# Shaping a minibinder against an SRPBCC family protein

The surface this minibinder covers, on an SRPBCC family protein from Actinomycetes, combines an exposed strand edge, several arginines and a largely hydrophobic patch framed by strands, loops and helices. The 65-residue binder lays its first strand along that edge and its second helix across the patch.

Target sequence: MATRSFELTTIVSAPPAGVIDFLADLSAHRGMHPYLQSAQVVARGTAADGEWAEWAVVERPRLGPLRYTIRFPARMTRVSPDSLEGRVRAAPGCYLRTTTTARATDVGTVVGEVTEVEAPLPLVAYMARHARLAHERTFSMLNAELARRS

Starting binder: DPYGLEFARDDKDDNIQTLIIELDDDGKAVRAEADDGFKGLLDFFEKNPKKMLLFYFILVILFFQ

Predicted complex (target, then binder):
Amino acid sequence: MATRSFELTTIVSAPPAGVIDFLADLSAHRGMHPYLQSAQVVARGTAADGEWAEWAVVERPRLGPLRYTIRFPARMTRVSPDSLEGRVRAAPGCYLRTTTTARATDVGTVVGEVTEVEAPLPLVAYMARHARLAHERTFSMLNAELARRS
Amino acid sequence: DPYGLEFARDDKDDNIQTLIIELDDDGKAVRAEADDGFKGLLDFFEKNPKKMLLFYFILVILFFQ
């Protein structure tokens, strides 16, 4: 097993709590995730590090004439009003852990993400590259998505 | 276990052909089902479980968002 990490930052106009609430609600992400078919909470709880929800996520990508559906679990933990942790188990042995912070400033809310990718050594660079590309795309859309909901 | 991949293809006769793979946390198939159009691929994966996992990882990671 090997690890890679990456960091992303953007600025949005929504306040920190609104950013965290939106990011924690995976069912609201269709505008940023064109392949998202559904996301449903299957369990909730409270731990020392915050309130968590376990999500069953379903995506349906297109690959030419072929369609395929992916199901995987994700746990979203509200660590604080301005901090969120996502733990995605994409496949056995392929994991993402995303730590997102939202901090108010005089020019907007700075949203930061640190993502750690864990996967078998031959796959970890491939997984990290595609995860970074996907998260860069969602970060480029985040401000517009939040503005549409206000 | 909530790990799942369903691969589907429409053929020219409006028949949907599917391949369904569900995995446990060790990467072993707990469900593996194929219509006739995918039966050969499923037979190959049953004989080559490491290649099945590679296929699974590539498809899941490629479009994981």

Every structure and outcome here comes from computational prediction, with nothing measured at the bench. All changes are made in the binder.

## 1. L23→V/F63→V

What happens when two hydrophobic side chains shrink to valine? Predicted binding is weaker than for the start, which is kept. Binder L23, in the second strand, originally rests on target P92, while F63, in the second helix, nestles among target Y35, P61, L63 and Y68. Valine may be too short to fill these spaces, but the variant cannot be placed reliably, and neither change is isolated.

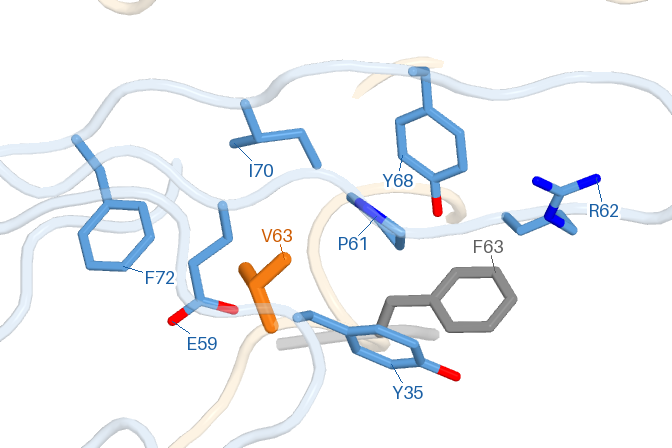
F63→V near target Y35, P61 and Y68, with the old side chain gray, the new one orange and target residues blue. In every panel, a dashed line is a polar contact in that particular model; the text counts only contacts that most of the models share.

## 2. E6→V/D25→A

Can the binder spare two acidic groups? The pair is predicted to be tolerated, with no gain, so the start stands. Binder position 6 pairs with target T69 through backbone atoms, which valine supplies equally well. In a loop, binder A25 gives up the salt bridge to target R89 and only grazes P92, suggesting that this bridge is dispensable.

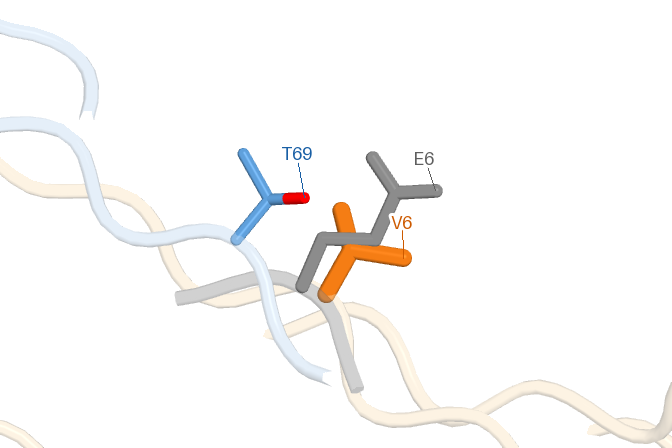
E6→V beside target T69.

## 3. D10→W/G27→L

What if the first strand and a loop take on hydrophobic bulk? The predicted effect is strongly negative, and both changes are dropped. Tryptophan cannot keep binder D10's salt bridge to target R67, and leucine may crowd the place where binder G27 brushes target P92. With no dependable model of the complex, both explanations remain tentative.

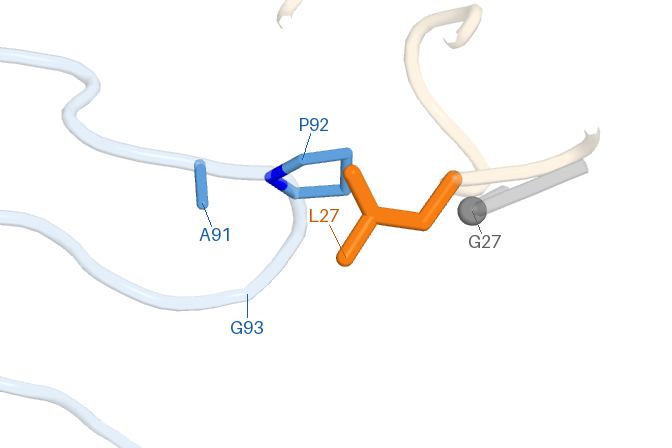
G27→L, with the variant superimposed on the earlier design's pose, near target A91, P92 and G93.

## 4. F7→I/D25→E

How do a smaller strand residue and a longer loop acid fare together? Predicted affinity is much higher, making this the best design so far. Binder I7 still lies against target L66 and Y68, and E25 keeps the bridge to target R89. Elsewhere, binder Y3 gains a hydrogen bond to that arginine, and binder I61 and F63 reach target H130 and I70, although contacts with target F72 and A134 disappear. Isoleucine's preference for strands or glutamate's reach may improve the seating.

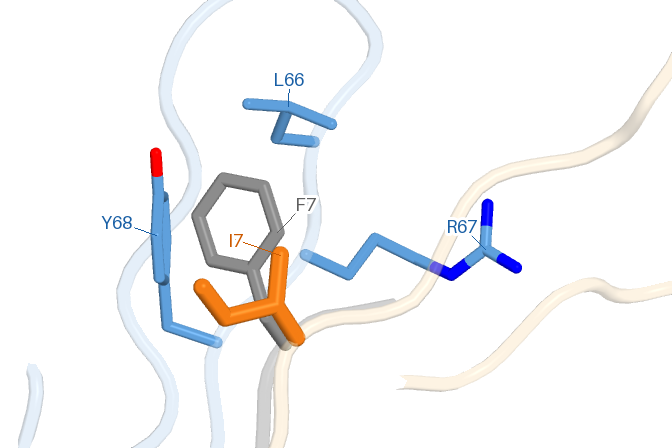
F7→I alongside target L66, R67 and Y68.

## 5. G4→M/E22→W

What do larger side chains do near target R71? They are predicted to be very damaging and are discarded. Binder M4 keeps the first strand's backbone hydrogen bond to R71 and now leans on that residue, while binder W22 loses the second strand's salt bridge to it and finds no lasting partner. Helix contacts shift too. Crowding, the missing charge or both could be responsible.

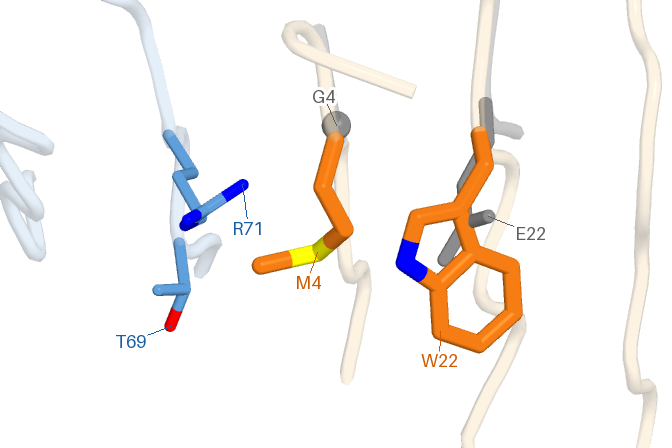
G4→M/E22→W near target T69 and R71.

## 6. D14→G

Does a glycine in the second strand make a difference? Predicted binding is far weaker, so aspartate stays. Neither residue has a steady contact with the target, yet the binder's helix loses contacts with target I70, Y126 and H130. Direct contacts cannot explain this; glycine's flexibility may unsettle the supporting fold.

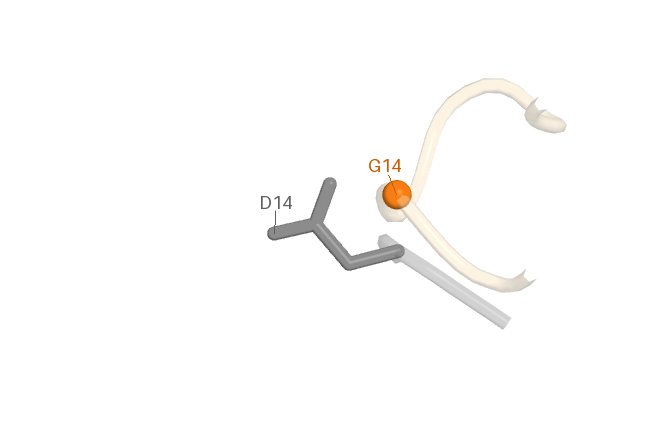
D14→G, with no target residue close enough to draw.

## 7. D1→S

And if the chain begins with serine? The change is predicted to be advantageous and joins the best design so far. Binder position 1 retains its backbone hydrogen bond to target R71, and binder P2 gains one to the backbone of target F72. A small, neutral side chain may let the terminus settle closer.

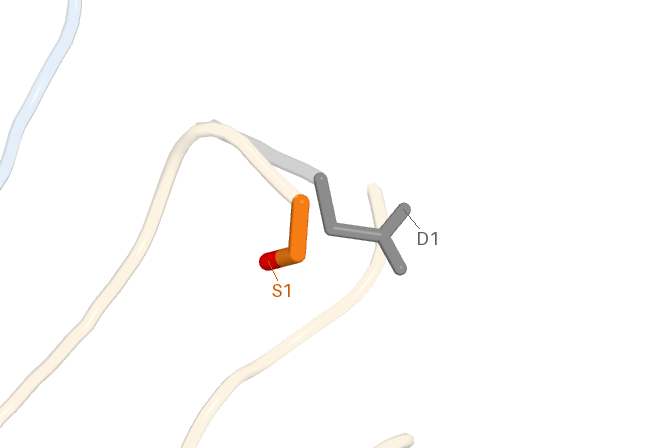
D1→S, with no target residue within drawing distance.

## 8. G4→T/I58→T

How does threonine suit the first strand and second helix? Predicted affinity is much lower, and neither change is kept. Binder T58, like isoleucine, hydrogen-bonds to target Y126. Binder T4 keeps its backbone pairing but presses on target R71, while binder S1, P2 and Y3 all lose hydrogen bonds. As with methionine, a side chain at position 4 may be in the way, though neither is tested alone.

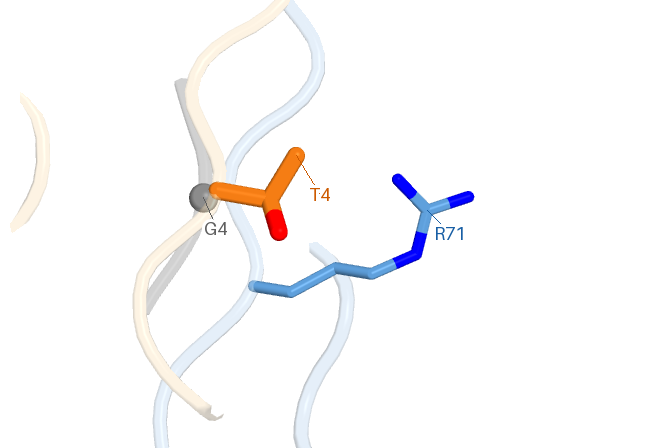
G4→T next to target R71.

## 9. F57→Q/L59→V

What follows from making the second helix less hydrophobic? The predicted effect is positive, and both changes carry forward. Binder Q57 gives up some of phenylalanine's packing but stays against target C94 and L123 and hydrogen-bonds to the backbone of P92. Binder V59 still touches target Y68, and binder Q65 gains hydrogen bonds to target Y35 and E59. The new polar contacts may outweigh the lost ring, though valine could also contribute.

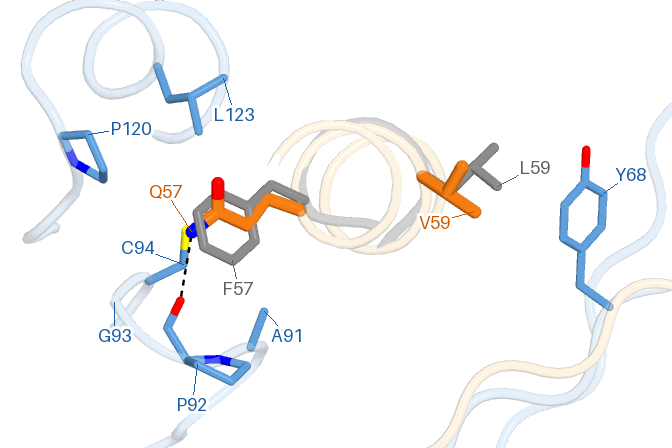
F57→Q/L59→V among target Y68, P92, C94 and L123.

## 10. Y3→F/E25→D

Does it matter if a ring loses its hydroxyl and an acid shortens? Predicted binding is about the same, so the best design so far stands. Binder F3 loses the hydrogen bond to target R89 but still covers target P73 and R89 through P92, and binder D25 maintains the salt bridge. The ring seems to matter more than its hydroxyl.

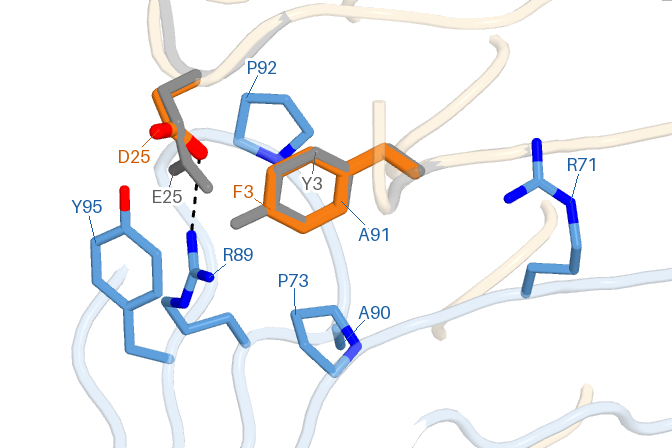
Y3→F/E25→D near target P73, R89 and P92.

## 11. E22→H/Q65→F

What about rings in the second strand and at the chain's end? They are predicted to be tolerated, but are not adopted. Binder H22 loses the bridge to target R71, and binder F65 rests on target H33 without glutamine's hydrogen bonds. The bridge therefore looks optional, which points suspicion toward G4→M in design 5.

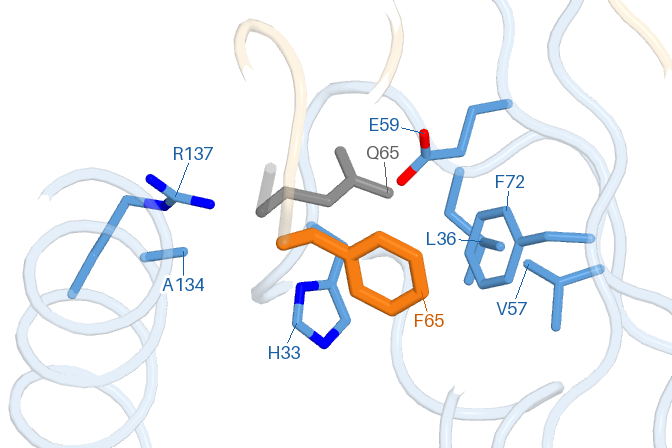
Q65→F near target H33, L36 and E59.

## 12. D24→A/Q65→F

Does the same terminal change behave differently alongside a loop alanine? Predicted affinity hardly moves, and the pair is left behind. Binder position 24 only skims target P92 before and after, while binder E25 gains a hydrogen bond to target Y95. Binder F65 again keeps only its packing against target H33, suggesting some latitude at the terminus.

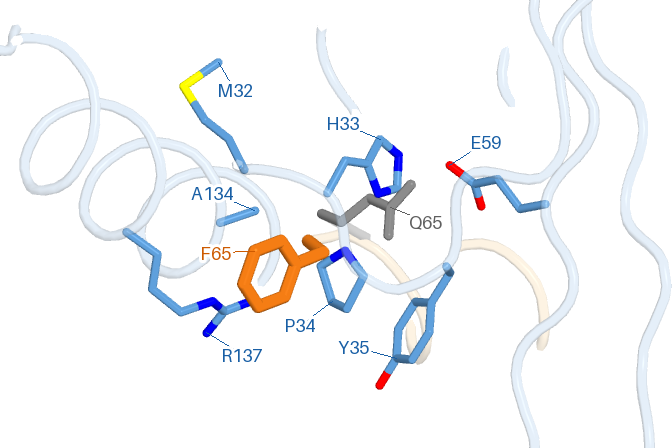
Q65→F beside target H33, Y35 and E59.

## 13. F64→L

Can leucine stand in for the ring just beyond the helix? The predicted effect is neutral, and phenylalanine remains. Binder L64 no longer reaches target A90 or L96 but holds on to M127, H130 and A131. Hydrophobic contact with that target helix may be enough.

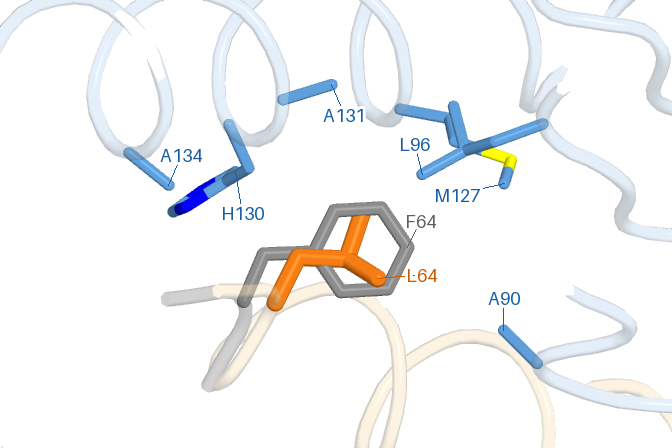
F64→L among target A90, L96, M127 and H130.

## 14. P2→Q/D24→L

How does the binder respond to these two loop changes? They are predicted to be severely damaging and are set aside. Beforehand, binder P2 sits against target P73, and binder D24 lies at the fringe of target P92. No trustworthy arrangement emerges afterward. Since alanine is accepted at position 24, losing proline's rigidity and packing is a plausible cause, but the bulkier leucine cannot be excluded.

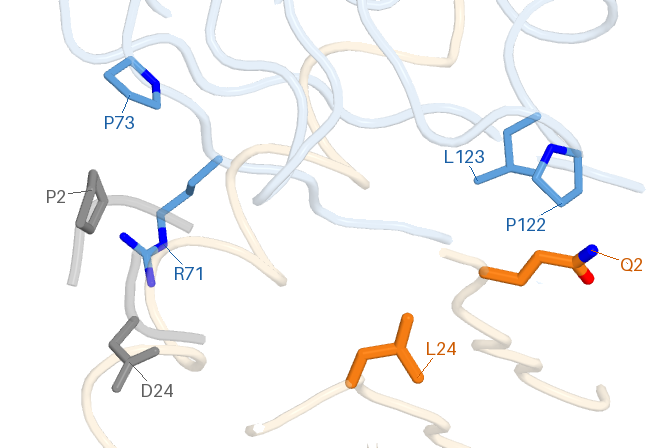
P2→Q/D24→L, overlaid on the earlier design's pose, with target R71, P73, P122 and L123.

## 15. L62→I

Does moving a side-chain branch in the helix alter anything? Predicted binding is essentially unchanged, so leucine stays. Binder position 62 trades a backbone hydrogen bond to target Y126 for packing against H130, possibly an even exchange.

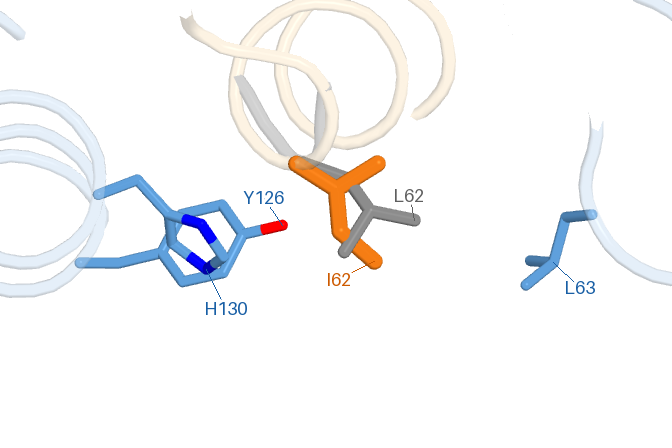
L62→I near target L63, Y126 and H130.

## 16. E6→A

What if this first-strand glutamate is cut back to alanine? The change is predicted to be tolerated, without displacing the best design so far. The backbone hydrogen bond to target T69 survives, as it does with valine, so binder position 6 appears to act mainly through its backbone.

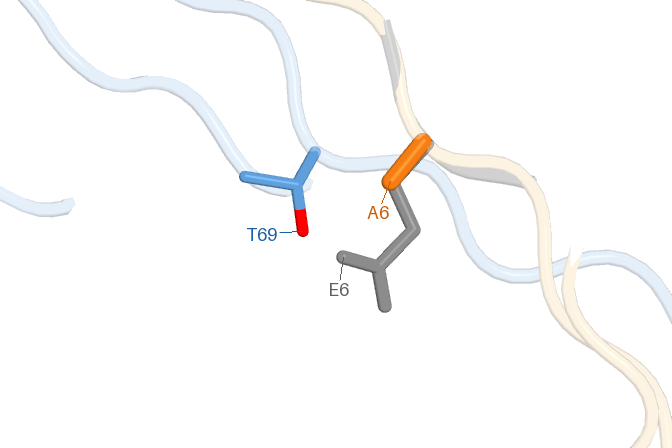
E6→A beside target T69.

## 17. I16→E

What does an added acid in the second strand do? Predicted affinity stays level, and isoleucine is retained. Binder E16 forms a salt bridge with target R67, which I16 scarcely reaches, but binder I7 loses contact with target L66. These effects may cancel, or the bridge may add little to an arginine that binder D10 already serves.

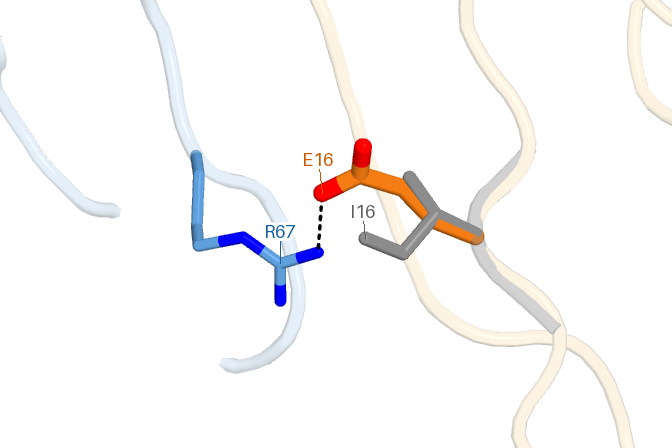
I16→E next to target R67.

## The best design overall

Design 9 ranks best, carrying D1→S/F7→I/D25→E/F57→Q/L59→V. Its predicted binding is far stronger than the start's, and its interface is modelled with confidence.

Final binder: SPYGLEIARDDKDDNIQTLIIELDEDGKAVRAEADDGFKGLLDFFEKNPKKMLLFYQIVVILFFQ

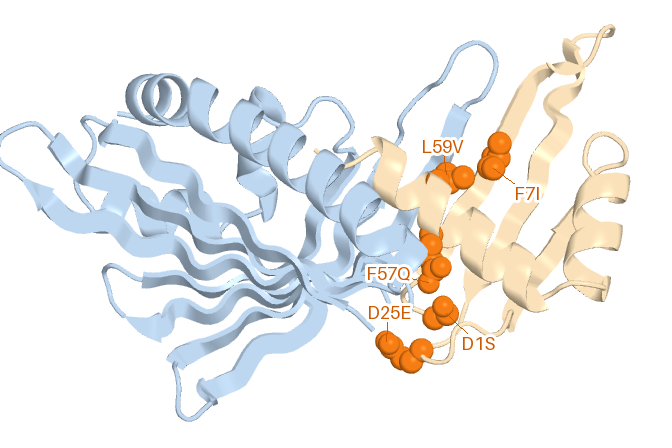
The final complex, with the target pale blue, the binder pale orange and side chains that differ from the start as orange spheres.

## What this target wants from a binder

The predictions favor a strand whose positions 4, 6 and 8 pair with the backbone of target R71, T69 and R67. Around that pairing they favor serine at binder position 1, an aromatic ring at 3 and, judging from paired changes, proline at 2 and glycine at 4. Isoleucine at 7 with glutamate at 25 gives a large predicted gain.

At the binder's other end, the favored model covers the hydrophobic patch with V60, I61, F63 and either phenylalanine or leucine at 64. Glutamine at 57, reaching the backbone of target P92, is favored together with valine at 59.

Binder positions 6, 16, 62 and 65 allow some variation, and the salt bridges to target R71 and R89 each appear optional. The predictions argue against glycine at binder position 14 and, with less certainty about the individual changes, against shrinking 23 and 63, adding bulk at 10 and 27, or giving position 4 a side chain.